Researcher: The target is a nucleotidyltransferase domain-containing protein from Rubrobacter taiwanensis, possibly just one domain of it. The site includes a helix-and-loop stretch, an exposed strand rich in aromatic residues, and the loop after it.

The target sequence is MGLGDDLIAVVLFGSRARGEAWEGSDWDLLVVARNLPERTLQRIVLLKKMLPSAWRGEVSLLAKTPEEFTAGLPELYLDIAVDGVILYDTGEYMARRLQALRDLIRRKGLRREREGQDLIWHWQEPPGTEWSLEWEEGS

The starting design, an 86-residue minibinder, is KYTVKVKPIKLPDGSIQYEIIVEMDGKTSTETISLEKGKKKFVKVGSLNVEAVLYPKPGNWVQINLDIKDPKKDNSDFKLFAVKNN

Predicted starting complex, target first:
Amino acid sequence: MGLGDDLIAVVLFGSRARGEAWEGSDWDLLVVARNLPERTLQRIVLLKKMLPSAWRGEVSLLAKTPEEFTAGLPELYLDIAVDGVILYDTGEYMARRLQALRDLIRRKGLRREREGQDLIWHWQEPPGTEWSLEWEEGS
Amino acid sequence: KYTVKVKPIKLPDGSIQYEIIVEMDGKTSTETISLEKGKKKFVKVGSLNVEAVLYPKPGNWVQINLDIKDPKKDNSDFKLFAVKNN
Repeated sequence: MGLGDDLIAVVLFGSRARGEAWEGSDWDLLVVARNLPERTLQRIVLLKKMLPSAWRGEVSLLAKTPEEFTAGLPELYLDIAVDGVILYDTGEYMARRLQALRDLIRRKGLRREREGQDLIWHWQEPPGTEWSLEWEEGS
Repeated sequence: KYTVKVKPIKLPDGSIQYEIIVEMDGKTSTETISLEKGKKKFVKVGSLNVEAVLYPKPGNWVQINLDIKDPKKDNSDFKLFAVKNN
């Protein structure tokens, strides 16, 4: 059942992945798959139907095609690279991409610091006035 | 694809604003904003939606975090800048 061969990877992230969850915390899942509906709401409806009905209200889904996953590099992906727990992975697709992000974090000298309830990424040494965080070629 | 630069601008009253410069599709767009420590500021620079936050650092440095979103996409890009306010 489900997406069959179109499912590429599933990653748990957020407070549950960090071991910081409480009883009422959501289960945050990143899903990378081919042939997802173009509209985000339709993706969520589709993927939640594949869950047992008792769990549908407790899971928060972020669904991306492979092209969408690498089209940008939001701050959340840095968090996932550090905290994420891979639940399903085709051919190490996600493992390689998360490792590439961890390597990028190291090369750019970034550390994540807790400030209240927030986790904030900070540079440690002034890197200059122009630089960016981008997927490495070949990711 | 685009590039982003951030430059400080010292005003005559001694306050500092930040110039956000975006180059995209051969066009350059610039917006100047004021930032307060830890407070999110939203601005449109060219066609991009930018959320900026400033964090003070030692030695007259600041870190400026940008969350940059193209309205045509579901993803954003995260950028960190080091700016020295001399």

Modeller: All structures and outcomes here are computed, with no binder made or measured. Each round mutates the binder and is compared with the reference, the best design so far.

Researcher: Round 1 tries Y55F, N75I and S76R. Y55 rests on the target's I120 and H122, while N75 and S76 hydrogen-bond to the backbone of its E68 and L73, respectively.

Modeller: This is predicted to bind much worse. F55 adds contact with target E115, I75 shifts to A71, and R76 keeps its bond and touches P74. These contacts don't explain the drop.

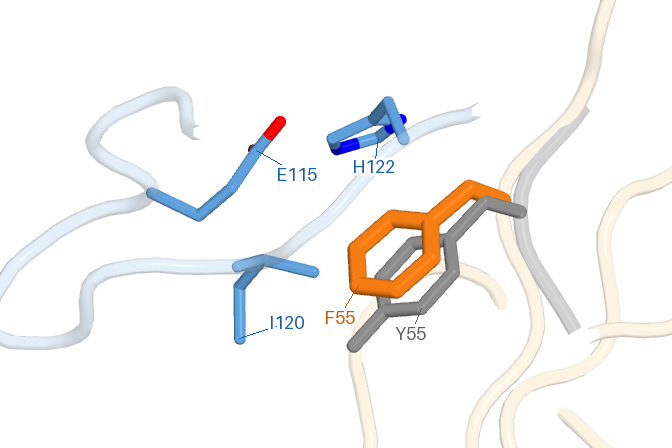
Y55F near target E115, I120 and H122, with the old side chain gray, the new one orange and target residues blue. Each close-up shows one of several predicted models, with close polar atoms joined by dashes; the text goes by what most predictions agree on, which may be fewer bonds.

Researcher: Round 2 combines N75I with M24K, which has no steady contact, and D77N, where the aspartate bonds to the target's L73 backbone.

Modeller: The calculation favors it, and it becomes the reference. I75 lies against target A71, N77 keeps the bond, and binder D74 no longer sits near target E68. Nonpolar contact and less negative charge may suit this acidic neighborhood.

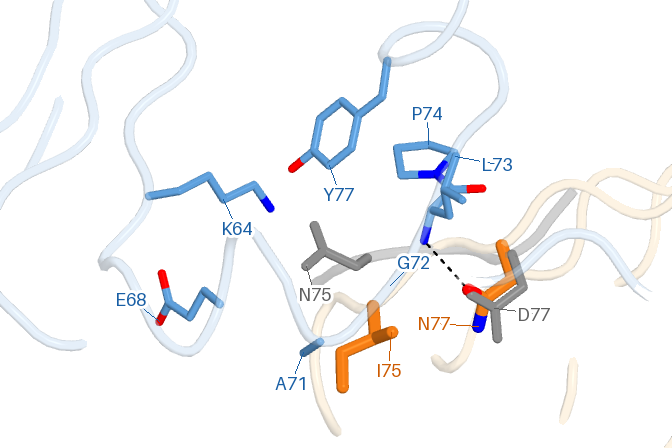
N75I and D77N with target E68, A71 and L73.

Researcher: Round 3 has Y55K, S76E and F81Y. Y55 covers target I120 and H122; S76 and F81 make backbone bonds to target L73 and W123.

Modeller: They are predicted to destabilize the complex greatly. K55 forms salt bridges with target E113 and E115 but leaves I120, and Y81 loses the W123 bond. Exposed charge pairs may not repay those losses.

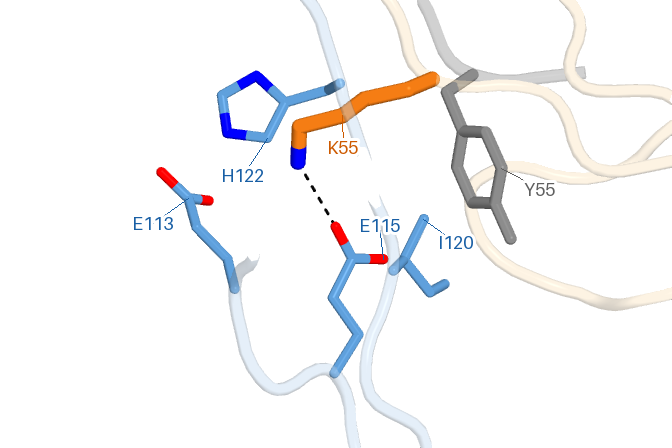
Y55K with target E113, E115, I120 and H122.

Researcher: What about Q63E and N77D in round 4? Q63 lies against target H122 and W123 and bonds to the W121 and W123 backbone. N77 bonds to target L73.

Modeller: The pair is predicted to bind worse. D77 keeps its bond. E63 trades target W121 for a bond to H122, which binder K57 releases. Glutamate lacks glutamine's donor group, which probably disturbs this network.

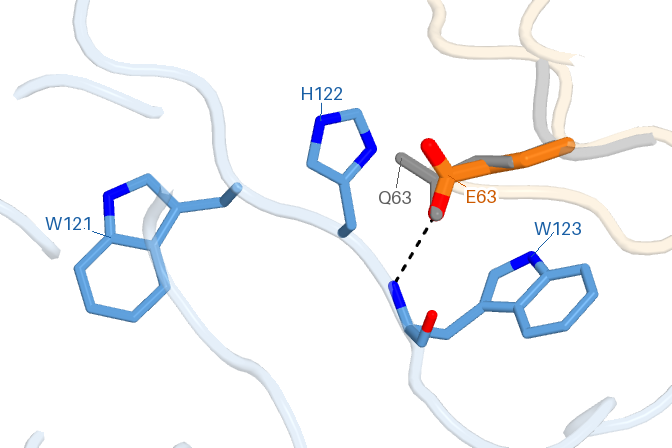
Q63E beside target W121, H122 and W123.

Researcher: Round 5 joins Q63E to K57M and L80I. K57 bonds to and lies along target H122 and W123; L80 touches target H122 and W131.

Modeller: The calculation strongly disfavors them. M57 touches only target P126, I80 moves from H122 to W123, and E63 again misses W121. Methionine cannot replace lysine's hydrogen bonds, one likely cost.

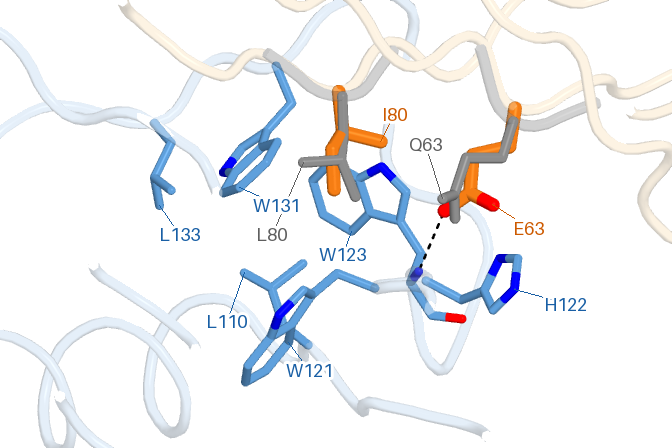
L80I and Q63E with target W121, H122, W123 and W131.

Researcher: Round 6 brings Y55S, Q63N and N77D, at residues touching the target's I120 and H122, its W121 to W123, and its L73, respectively.

Modeller: Predicted binding is far worse. S55 bonds to target E115, but neither it nor N63 covers H122, and D77 loses its bond. The shorter side chains seem to leave the target strand underpacked.

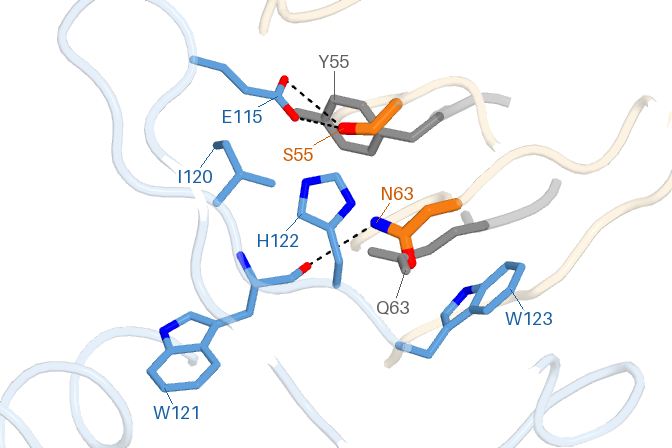
Q63N and Y55S with target E115 and I120 through W123.

Researcher: Round 7 is F78R with L80V. F78 pairs with the target's L73 backbone and nestles among P74, E75, L78, W121 and L133. L80 meets target H122 and W131.

Modeller: A large destabilization is predicted. R78 gains a salt bridge to target E75 but loses the backbone pairing and most nonpolar partners, while V80 leaves H122. The pocket apparently needs hydrophobic bulk.

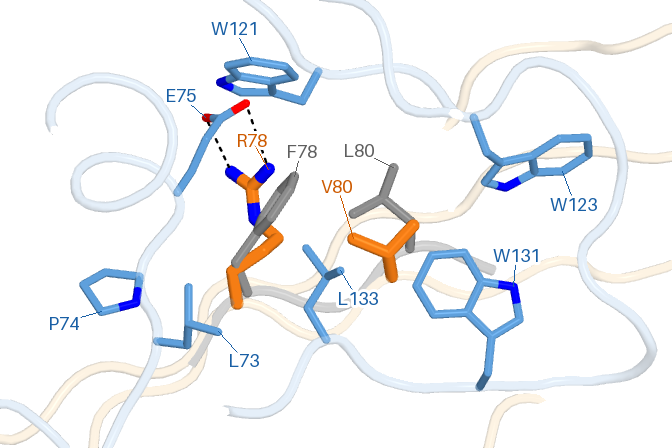
F78R and L80V among target L73, E75, W121, W131 and L133.

Researcher: And K57F with W61Y in round 8? K57 holds target H122 and W123, and W61 lies on target W123 and P126.

Modeller: That is predicted to bind much worse. F57 reaches target W123, E125 and P126 without hydrogen bonding, and Y61 has no steady contact. Lost bonds and a smaller ring could both matter.

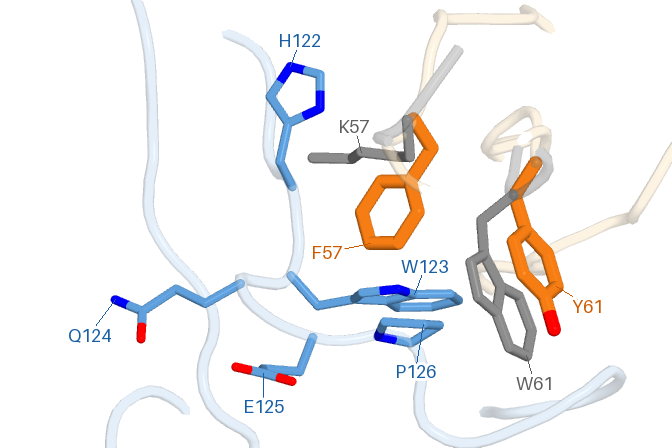
K57F and W61Y near target H122, W123, E125 and P126.

Researcher: Round 9 tries N65S and I75L. N65 bonds to the target's W121 backbone, and I75 touches its A71.

Modeller: The calculation is essentially indifferent, so the reference stays. L75 still meets target A71, while S65 only grazes W121. That bond looks dispensable here.

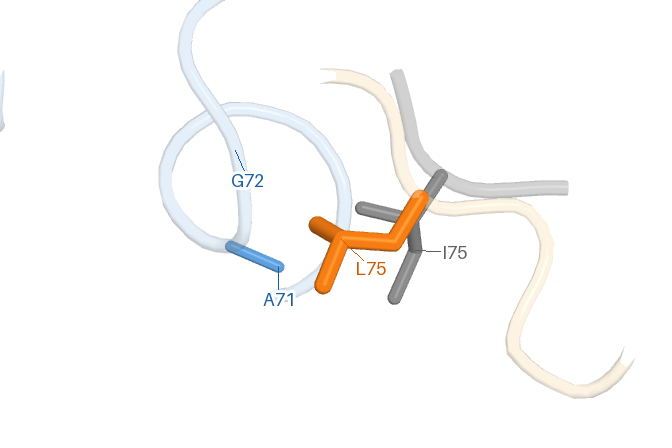
I75L beside target A71 and G72.

Researcher: Round 10 pairs S76R with F81M. The old residues use their backbones to bond to target L73 and W123.

Modeller: The pair is predicted to stabilize the complex and is carried forward. Both bonds persist. Binder L80 gains target L110 and W121, though binder K79 loses its salt bridge to E134. The benefit may be indirect, through better seating of L80.

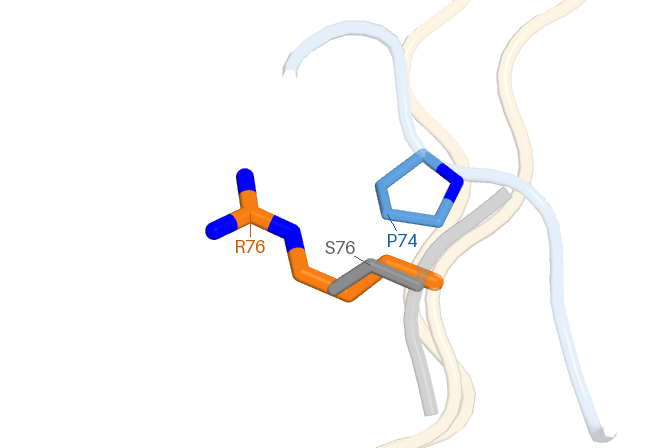
S76R next to target P74.

Researcher: Round 11 makes K57Y and M81N. K57 engages target H122 and W123, and M81's backbone bonds to W123.

Modeller: These are heavily disfavored by the calculation. Y57 keeps the hydrogen bonds, but N81 loses its own, and binder Y55, W61 and L80 each shed packing. Perhaps the bulky ring displaces its neighbors.

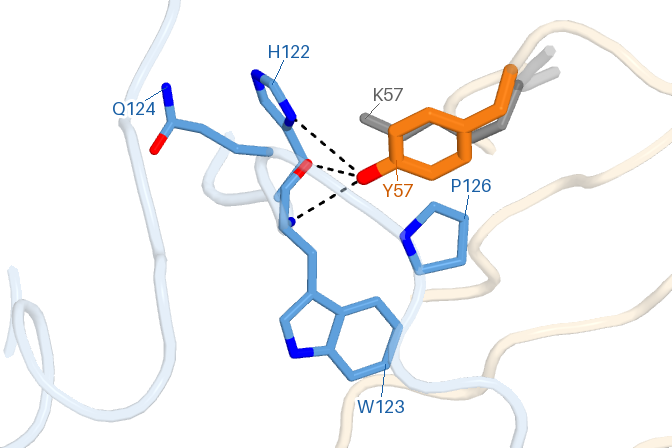
K57Y with target H122, W123 and P126.

Researcher: Round 12 has D74T and L80K. D74 brushes target K64, while L80 sits among target L110, W121, H122 and W131.

Modeller: The variant is predicted to bind far worse. T74 remains peripheral. K80 forms a salt bridge to target E75, but binder F78 loses target L78 and W121. Putting charge into this hydrophobic cluster is probably costly.

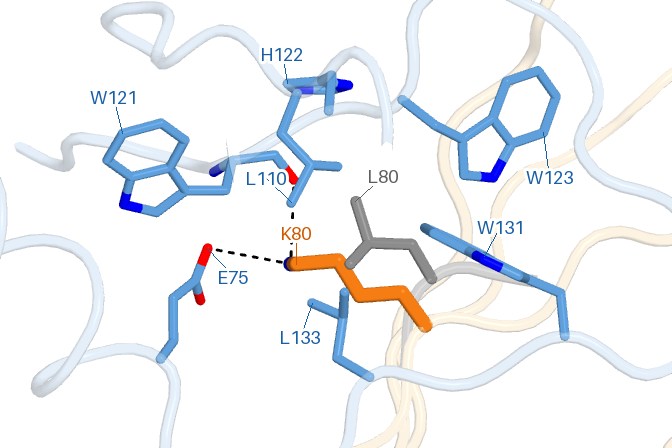
L80K among target E75, L110, W121 and W131.

Researcher: Round 13 combines Q63F, N77R and F78L. Q63 bonds to the target strand, N77 bonds to target L73, and F78 fills the pocket by target W121.

Modeller: The calculation strongly disfavors this. It yields no reliable binding arrangement, so there are no contacts from which to assign a cause.

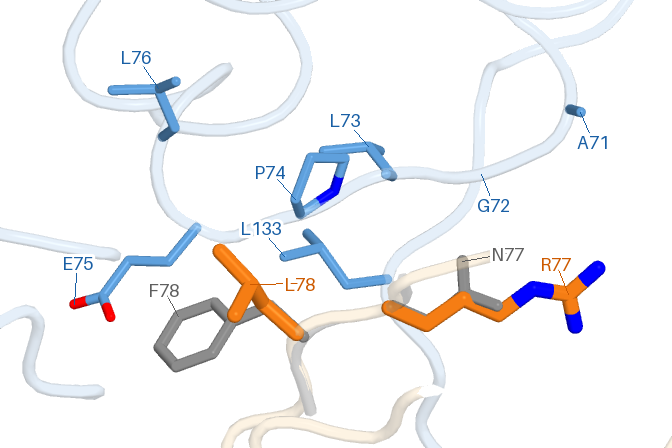
F78L and N77R, laid onto the earlier design's pose, near target L73, P74 and E75.

Researcher: What of K5R and W61G in round 14? K5 skims target E130, and W61 covers target W123 and P126.

Modeller: They are predicted to destabilize the complex substantially. Neither new residue holds a contact, and binder M81 loses its bond to target W123. Removing the broad indole ring is the likelier cause.

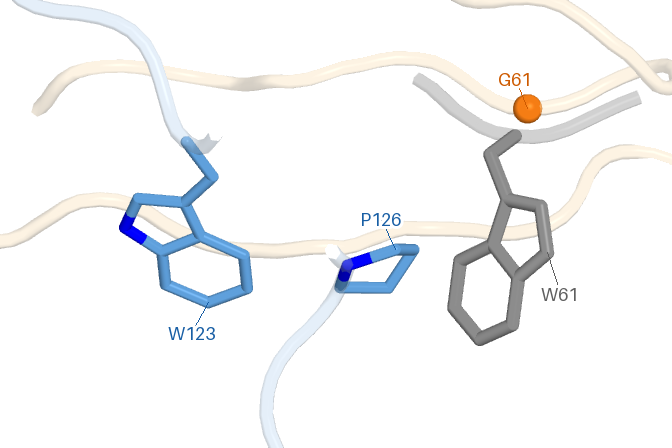
W61G beside target W123 and P126.

Researcher: Round 15 tries R76S and F78W. Both old residues pair with the target's L73 backbone, and F78 also touches P74, E75, L78 and W121.

Modeller: Modelled binding is much worse. Both pairings disappear, and W78 loses target W121 while gaining L133. Tryptophan may be too large to fit with the backbones aligned.

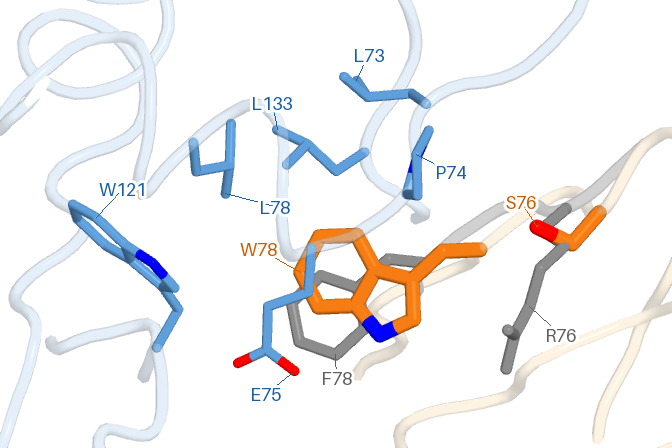
F78W and R76S with target L73, P74, L78, W121 and L133.

Researcher: Round 16 is Y55K with K79N. Y55 rests on target I120 and H122, and K79 lightly touches target S132 to E134.

Modeller: This is strongly disfavored by the calculation, and the binder's placement is too uncertain to interpret. Y55K also features in round 3, which casts suspicion on it.

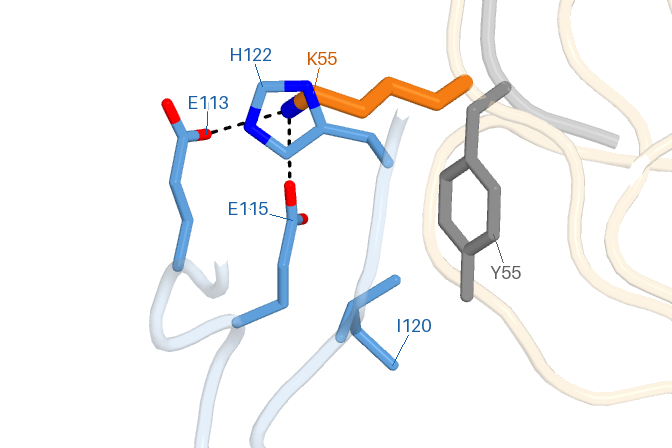
Y55K near target E113, E115, I120 and H122.

Researcher: Round 17 makes I75A and A82H. I75 meets target A71, and A82 tucks against target W123 and P127.

Modeller: The complex is predicted to be far less stable. A75 keeps its contact and H82 bonds to the target's G128 backbone, but binder K57 and W61 both lose W123. Histidine probably crowds them.

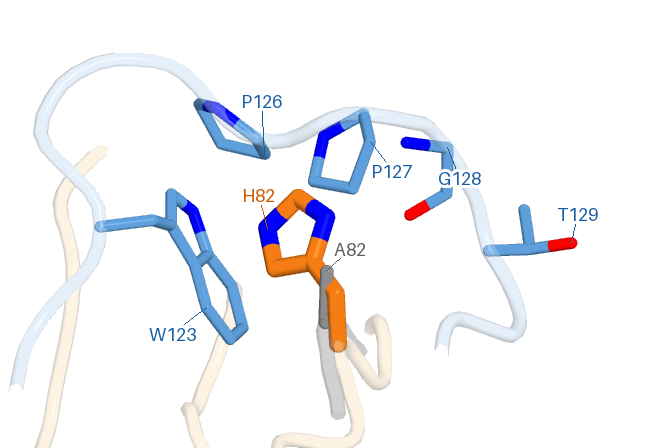
A82H with target W123, P126, P127 and G128.

Researcher: Round 18 tries K69Y and K79F. K69 has no steady contact, and K79 only skirts target S132 to E134.

Modeller: This is predicted to bind better and becomes the reference. Neither new ring touches the target steadily. Binder K1 gains a salt bridge to target E134 and R76 meets P74, but the contacts leave the cause unclear.

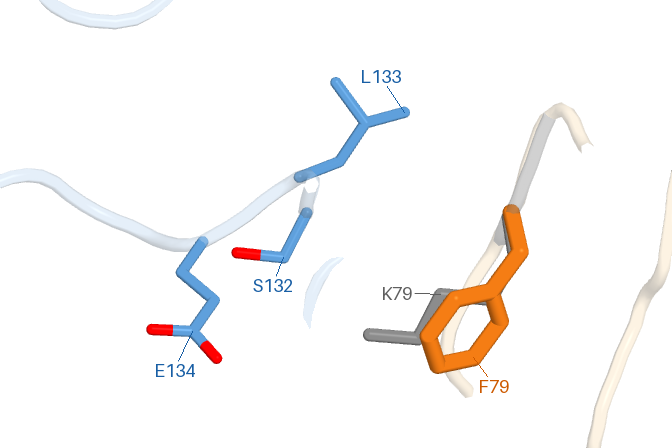
K79F near target S132, L133 and E134.

Researcher: Round 19 has N77V and F78Y. Both old residues bond to the target's L73 backbone, and F78 reaches across the pocket to W121.

Modeller: A large destabilization is predicted. V77 loses its bond, and Y78 bonds to target E75 but leaves W121. The hydroxyl may pull the ring out of position, though valine could share the blame.

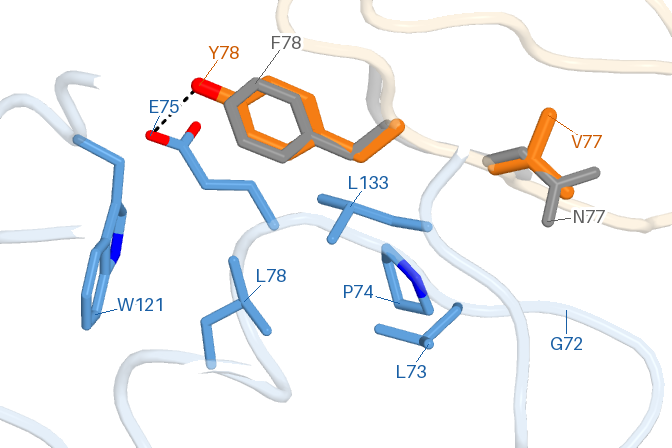
F78Y and N77V with target L73, E75, L78 and W121.

Researcher: Which design is best overall?

Modeller: The round 18 design, carrying M24K, K69Y, N75I, S76R, D77N, K79F and F81M. It is predicted to bind far better than the start, with a confidently modelled interface.

Its sequence is KYTVKVKPIKLPDGSIQYEIIVEKDGKTSTETISLEKGKKKFVKVGSLNVEAVLYPKPGNWVQINLDIYDPKKDIRNFFLMAVKNN

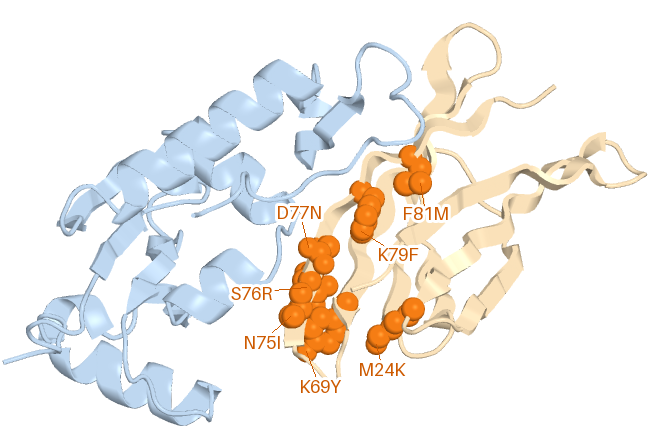
The final complex, with the target pale blue, the binder pale orange and side chains that differ from the start as orange spheres.

Researcher: So what does this target want from a binder?

Modeller: Mutations come in groups, so single-position lessons are inferences. The predictions favor a hydrophobic core of binder F78 and L80 around target W121, flanked by hydrogen bonds from binder 76 to 78 to the target's L73 backbone and from binder 81 to W123. Along the target strand, they favor tyrosine at binder 55, hydrogen-bonding K57 and Q63, a broad W61 and a small A82. Near the target's A71 and L73, isoleucine or leucine suits binder 75 and neutral asparagine suits 77.

They disfavor charging or resizing the core, crowding target W123, and giving up packing or backbone bonds for new salt bridges.